# Swapping side chains on a minibinder against an SDR family oxidoreductase

The target was an NAD(P)-dependent oxidoreductase of the short-chain dehydrogenase/reductase (SDR) family from Actinomycetes, possibly just one domain of it. The site combined an exposed strand near the end of the chain, neighbouring helices and a loop near the beginning.

Target sequence: MTDAGWPPSGTVLITGGTGALGSEVARWLAGRGVPHLVLTSRTGVAPDGLVEELATLGARVTVAACDVADRDALARVLADVPVDVPLTGIVHAAGLDAPQLLDDVTPQEFSSVLRAKVDGTVHLDELTEGLPLQLFVVF

Starting binder, 66 residues: MMAYVRIMNPNGNRYSLIYTFDEETKTATIELFDEDGELLETVTQDKVKDSPLEFFLFVLDQFAAN

Computed backbone of the complex, before any changes:
Amino acid sequence: MTDAGWPPSGTVLITGGTGALGSEVARWLAGRGVPHLVLTSRTGVAPDGLVEELATLGARVTVAACDVADRDALARVLADVPVDVPLTGIVHAAGLDAPQLLDDVTPQEFSSVLRAKVDGTVHLDELTEGLPLQLFVVF
Amino acid sequence: MMAYVRIMNPNGNRYSLIYTFDEETKTATIELFDEDGELLETVTQDKVKDSPLEFFLFVLDQFAAN
């Protein structure tokens, strides 16, 4: 069998999956036949029509509020993945939609973006250690 | 745009790659690594007309399927 673990055969978690980049990846994965997408954002609110569009493409969709810098929150999202569609992929896209002024960014704005990217990546890597993930992407 | 990717196919083969897209030059660079982190190949594609994400997804599909 050379259909190869592509596309991922269970759940793919997309952090920042309701943002511009994350939602485009979600659409692409749904169109490829991924059966379940978990999309996180800090607020747990998806753009109007996104969940319906992904369902039309064939994916079950779960939207969850999660600050990816919060390890316990990530752990809870991962623990809620149904056993019949186990976790097989991670796409870490959180922090990519944060607006920034062309001229200036405050140290706290910069630090917040870095915590989402760096701490979130470390948490996801640690929490999925030993799992046979088919895909792990960090933007 | 920059992305780091790890892929495991059903045969247990694992690859990683680093994808970099330079918007100013419209150039994509892909560095492919084996499971031990050794560089296997560097591919550069100039004059890419797709968006950085569109081309990344094309690249991902090519490497994951093969």

The binder's first strand paired with the target strand running from about Gln134 to Phe139, while its helix lay against target Trp6, Glu24, Trp28 and Arg32. All structures and binding changes came from a model's prediction for each variant, not from measurement. Each design was made from the best one so far, called the parent, and compared with it. Swaps always refer to binder residues.

## Design 1: Ala3→Glu/Leu57→Ser

Computed binding went down sharply, and no reliable pose emerged. In the parent, Ala3 had rested on target Phe139 and Leu57 on target Trp28. Both swaps put polar groups against aromatic rings, so either could have been responsible.

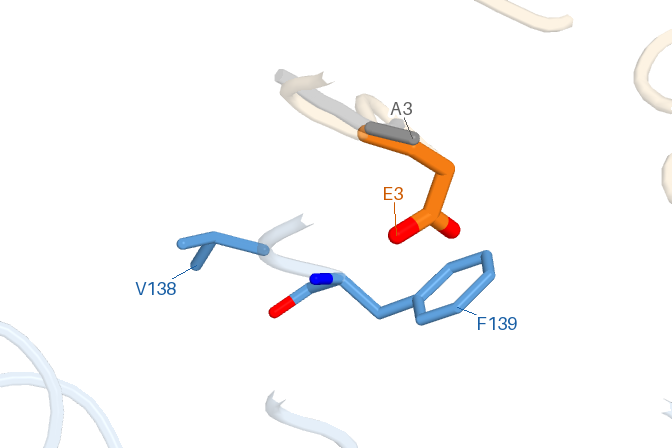
Ala3→Glu, laid onto the parent's pose near target Val138 and Phe139, with the old side chain gray, the new one orange and target residues blue. In every panel, a dashed line is a polar contact in that particular model; a bond that most other predictions lack is treated as absent in the text.

## Design 2: Pro10→Ile/Leu53→Gln/Phe56→Trp

The predicted effect was strongly negative, with the binder's placement left uncertain. Pro10 had touched target Ala4 and Gly5 from a loop. On the helix, Leu53 had met target Glu24 and Phe139, and Phe56 target Val137 and Phe139. Added polarity and bulk may have spoiled this cluster, though the loop swap could also have mattered.

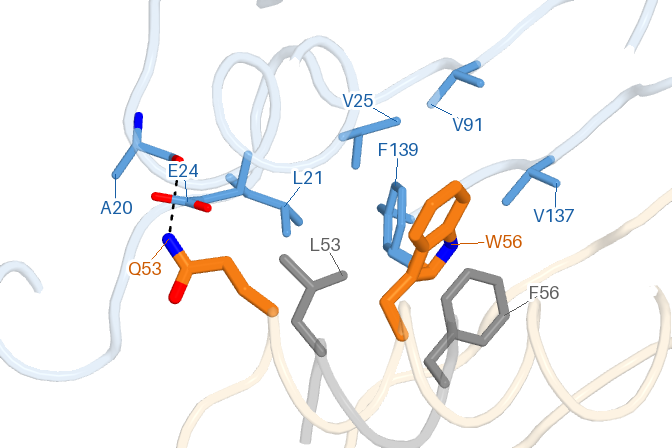
Leu53→Gln and Phe56→Trp among target Leu21, Glu24, Val25, Val137 and Phe139.

## Design 3: Pro10→Leu/Phe56→Asp

Computed binding fell steeply, again without a dependable pose. Aspartate would have put a charge where Phe56 covered the nonpolar target Val137 and Phe139, a plausible cost that could not be separated from replacing the loop proline.

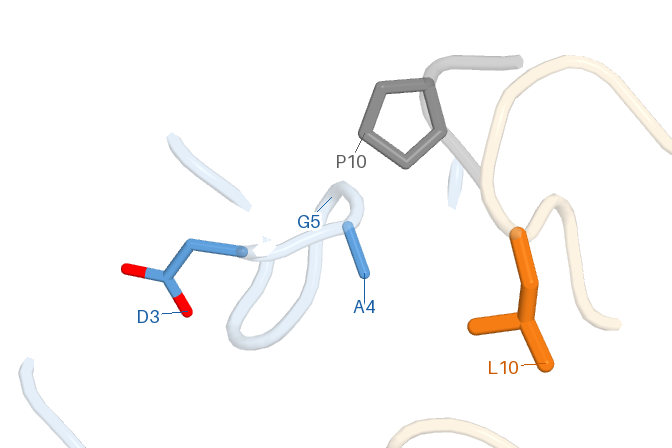
Pro10→Leu, laid onto the parent's pose near target Asp3, Ala4 and Gly5.

## Design 4: Met8→Val/Phe63→Val

The predicted effect was positive, and this design became the parent. Val8 kept methionine's backbone hydrogen bond to target Gln134 but leaned on target Gly5 and Gln134 instead of Pro132. Binder Ile7 gained contact with target Trp6 and Leu135, while Leu60 lost both and Asp61 lost its hydrogen bond to that tryptophan.

Valine favors strands and may have steadied the pairing. Position 63 made no lasting target contact with either side chain, but an indirect contribution remained possible.

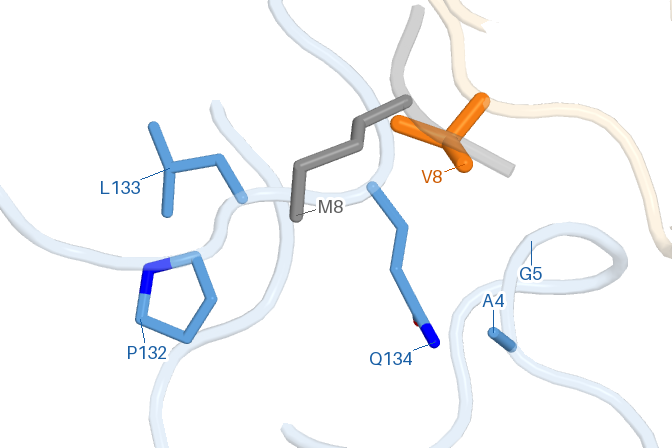
Met8→Val beside target Gly5, Pro132 and Gln134.

## Design 5: Tyr4→Glu/Pro10→Ile

Computed binding went far down. The binder took a different pose, and position 4 lost its backbone hydrogen bond to target Val138. Pro10 had rested on target Trp6 in this parent, whereas Ile10 only grazed target Gln134 and Leu135. Either swap might have upset the strand pairing.

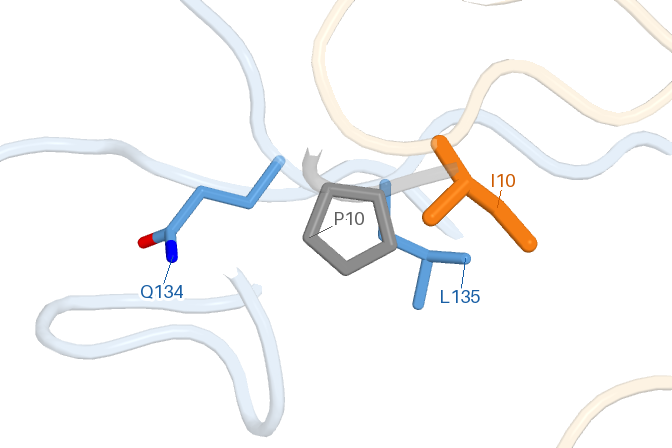
Pro10→Ile near target Gln134 and Leu135, with the old binder laid onto the new pose.

## Design 6: Met2→His/Thr44→Ile

Computed binding held about level, so the parent stayed. Histidine, like methionine, merely brushed target Val138 and Phe139, and position 44, on the fourth strand, had no consistent target contact. Both positions appeared peripheral.

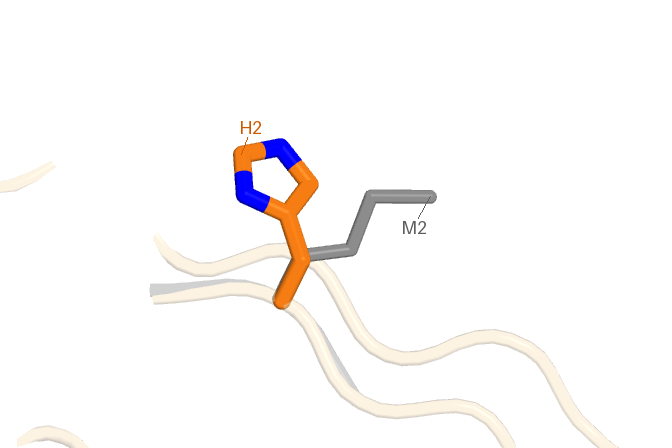
Met2→His, with no target residue close enough to be drawn.

## Design 7: Ala3→Leu/Ile7→Phe/Val8→Leu

Here the predicted effect was negative. Leu3 still met target Phe139, but Phe7 gave up isoleucine's packing against target Trp6 and Leu135. Leu8 kept the backbone bond to target Gln134 while losing valine's other contacts. Binder Leu60 and Asp61 regained target Trp6, and Phe56 lost target Phe139. The strand may have fitted better with compact, β-branched residues at 7 and 8.

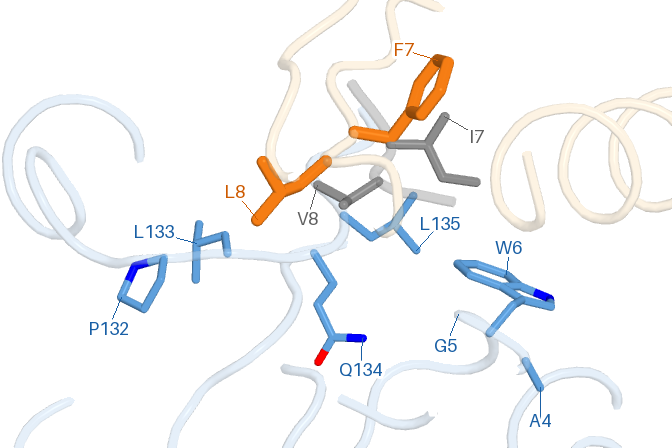
Ile7→Phe and Val8→Leu near target Gly5, Trp6, Gln134 and Leu135.

## Design 8: Tyr4→Glu/Pro10→Lys/Ala64→Gly

Computed binding went up, and all three swaps were carried into the new parent. Glu4 kept the backbone bond to target Val138, so glutamate alone was unlikely to explain design 5. Lys10 and Gly64 touched target Trp6 only lightly, where proline and alanine had sat against it.

Binder Leu60 recovered its contacts with target Trp6 and Leu135, and Asp61 its hydrogen bond to Trp6. The helix may have had more room to settle, but no single swap could be credited.

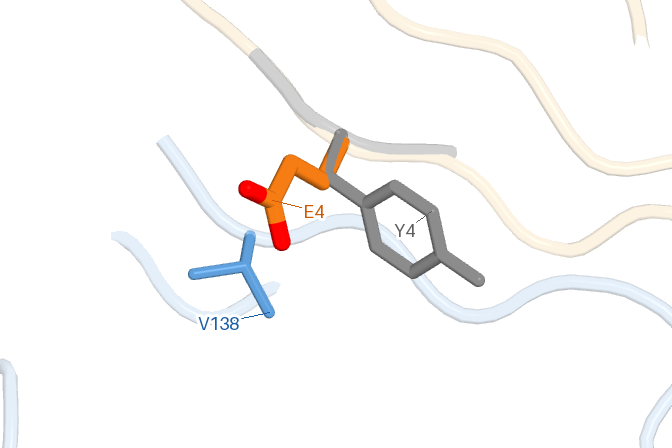
Tyr4→Glu beside target Val138.

## Design 9: Glu4→Asp/Leu60→Glu

A large drop in computed binding followed. Asp4 preserved the backbone bond to target Val138. Glu60 still met target Trp28 and formed a salt bridge with target Arg32, but lost leucine's contacts with target Trp6 and Leu135. Further along the helix, Leu53 lost target Val25 and Phe139. The new charge pair probably could not repay the lost nonpolar packing, although aspartate's poor fit to strands may also have counted.

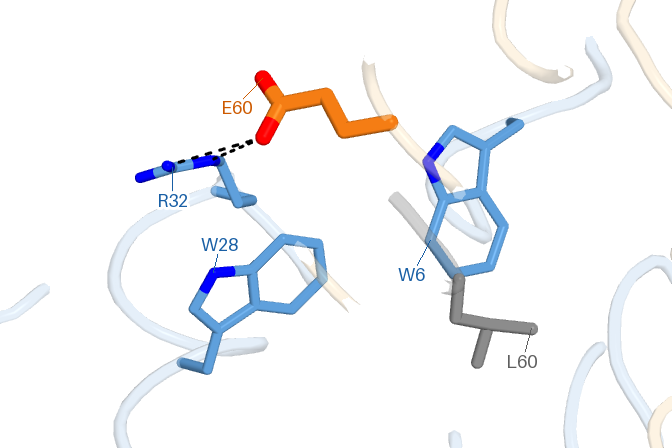
Leu60→Glu near target Trp6, Trp28 and Arg32, with the old binder laid onto the new pose.

## Design 10: Leu53→Phe/Leu60→Phe

The predicted effect was heavily negative. Both rings kept the leucines' target partners: Leu21, Glu24, Val25 and Phe139 for position 53, and Trp6, Trp28 and Leu135 for position 60. Between them, however, binder Phe56 lost target Val137 and Phe139. The larger side chains may have propped the helix away from the target.

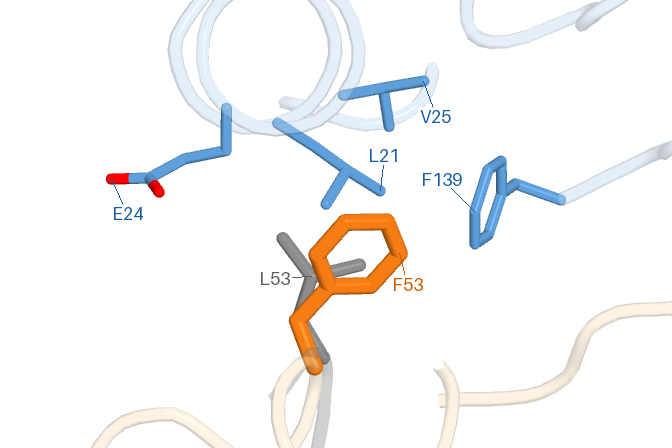
Leu53→Phe among target Leu21, Glu24, Val25 and Phe139.

## Design 11: Lys10→Ile/Asn11→His/Asp50→Val

Computed binding went down markedly. The parent's loop had only skimmed the target, but Ile10 now pressed on target Trp6 and His11 hydrogen-bonded to the backbone of target Gly5 and Gln134. Position 50, in another loop, still made no regular contact.

These gains came with a shifted pose. Binder Asn9 paired with target Phe136, Glu4 lost its bond to target Val138, and Met1 and Ala3 left target Phe139. The strand had apparently slipped out of its former register.

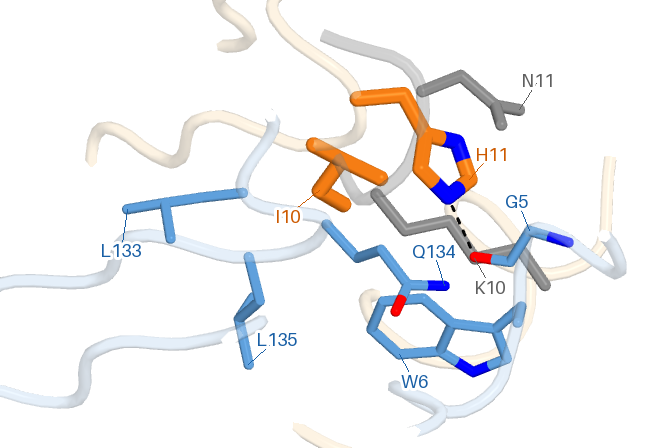
Lys10→Ile and Asn11→His near target Gly5, Trp6 and Gln134, with the old binder laid onto the new pose.

## Design 12: Ala3→Leu/Leu53→Pro

This pair had a large negative predicted effect. Leu3 stayed on target Phe139, though binder Met1 lost it. Pro53 just reached target Leu21, abandoning leucine's contacts with target Glu24, Val25 and Phe139. That emptied patch was the likelier cause, but Leu3, also present in design 7, could not be cleared.

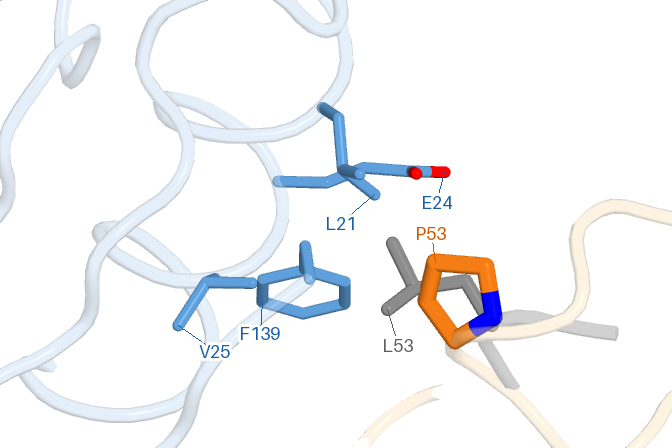
Leu53→Pro near target Leu21, Glu24, Val25 and Phe139.

## Design 13: Val5→Lys/Arg6→Ile/Leu57→Val

Computed binding plunged, and no trustworthy pose was found. Lysine brought charge to where Val5 had met target Val137. Isoleucine could not reproduce Arg6's salt bridge to target Asp125, and valine had less reach than Leu57 toward target Trp28. Any of the three could have contributed.

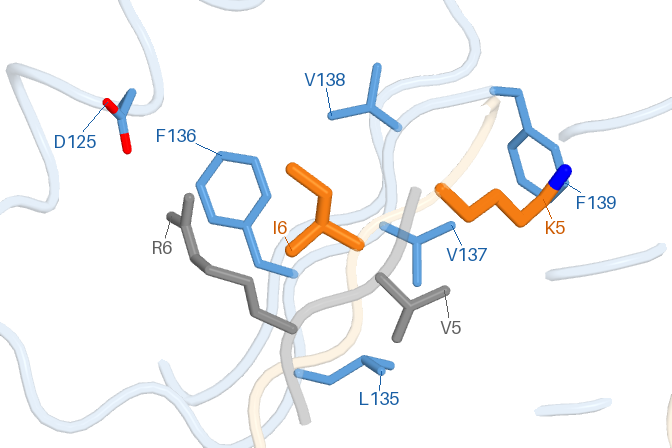
Val5→Lys and Arg6→Ile, laid onto the parent's pose near target Asp125, Phe136 and Val137.

## Design 14: Met2→His/Asp61→Glu

The predicted effect was roughly neutral, and the parent was kept. His2 remained peripheral. Glu61 retained the hydrogen bond to target Trp6 and the salt bridge to target Arg32, suggesting that either acid could serve, although it no longer rested on target Trp28. Binder Leu60 lost target Trp6 and Leu135 without evident cost, so those two contacts alone probably did not explain design 9.

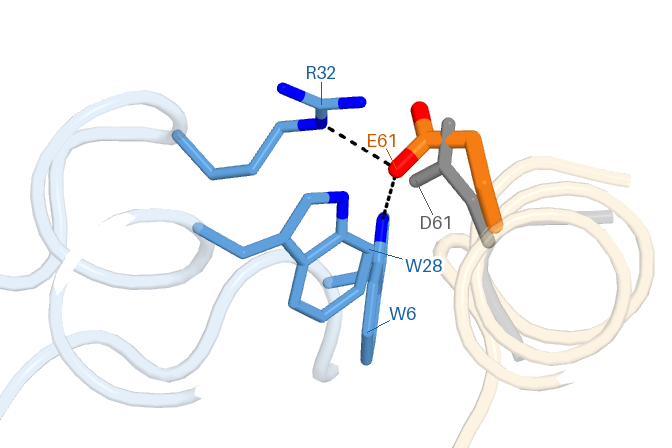
Asp61→Glu beside target Trp6, Trp28 and Arg32.

## Design 15: Ala3→Val/Ala65→Gln

Computed binding hardly moved, and neither swap was retained. Val3 sat on target Phe139 as alanine had. At the helix end, Gln65 made fuller contact with target Trp6 than alanine did, with no apparent benefit.

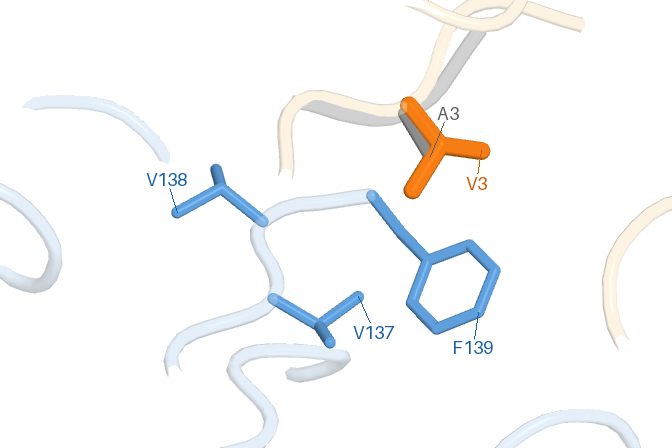
Ala3→Val beside target Val137, Val138 and Phe139.

## Design 16: Glu31→Lys/Lys47→Glu/Ala65→Asn

These swaps left computed binding essentially unchanged, and the parent stood. The charge reversals, on the third strand and in a loop, lay outside the interface. Asn65 touched target Trp6 as faintly as alanine had.

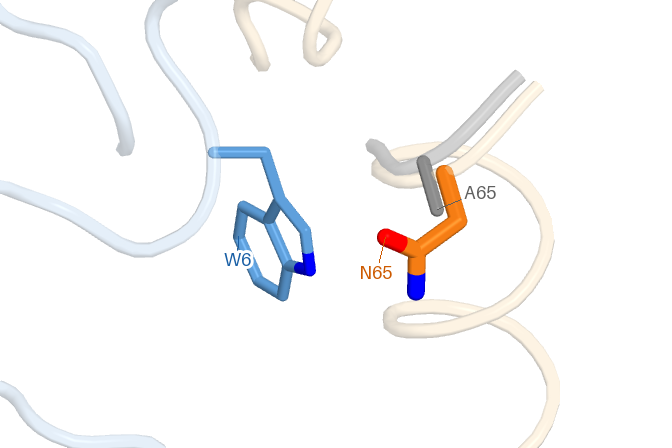
Ala65→Asn near target Trp6.

## Design 17: Lys10→Ile/Ala65→Asn

The predicted effect was severely negative. Ile10 settled on target Trp6, which lysine had only brushed, and the strand shifted as in design 11, losing the bond to target Val138 and the contacts of Met1 and Ala3 with target Phe139. Asn65 still scarcely met the target and had seemed harmless in design 16, which pointed to isoleucine. Its nonpolar side chain may have favored a competing register.

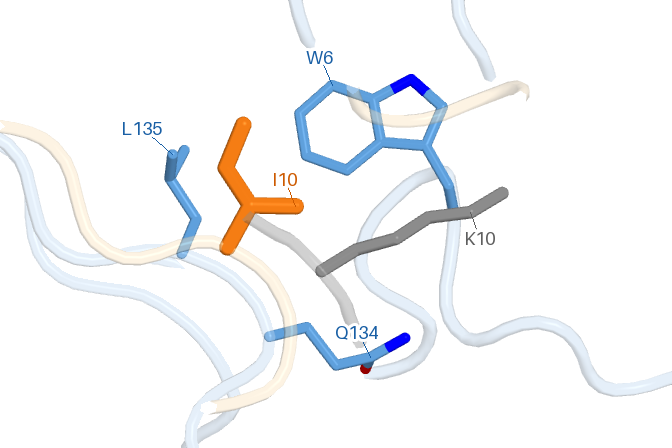
Lys10→Ile near target Trp6, Gln134 and Leu135, with the old binder laid onto the new pose.

## What this target wants from a binder

The best overall was design 8, carrying Tyr4→Glu/Met8→Val/Pro10→Lys/Phe63→Val/Ala64→Gly. Its computed binding was far above the starting binder's, and its interface was predicted with confidence.

Final sequence: MMAEVRIVNKNGNRYSLIYTFDEETKTATIELFDEDGELLETVTQDKVKDSPLEFFLFVLDQVGAN

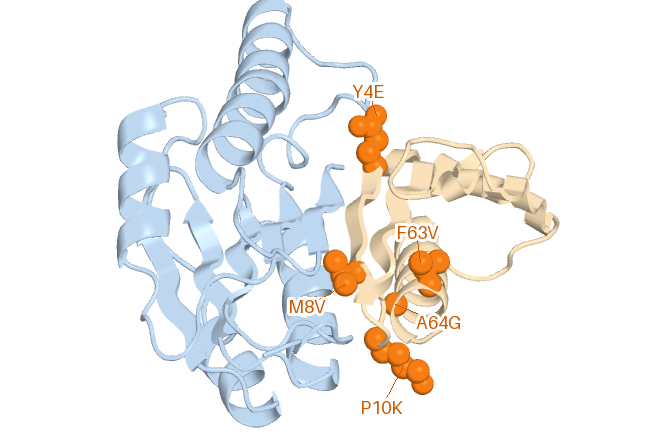
The final complex, with the target pale blue, the binder pale orange and side chains that differ from the start as orange spheres.

The predictions favored a binder strand held in register, with positions 4, 6 and 8 bonded to the backbone of target Val138, Phe136 and Gln134. Its preferred side chains were alanine or valine at 3 against target Phe139, β-branched nonpolar residues at 5, 7 and 8, and arginine at 6 facing target Asp125.

On the helix, they favored leucines at 53, 57 and 60 and phenylalanine at 56, covering the target's nonpolar surface from Trp6 and Trp28 to Val137 and Phe139. An acid at 61 suited target Trp6 and Arg32, while positions 2, 31, 44, 47 and 65 tolerated the swaps tried.

Most swaps came in groups, so these preferences remained inferences. The predictions argued against polar or bulkier residues in the helix's nonpolar row, proline at 53, and isoleucine, or possibly leucine, at 10. New contacts did not help computed binding when they came with a shifted strand or lost helix packing.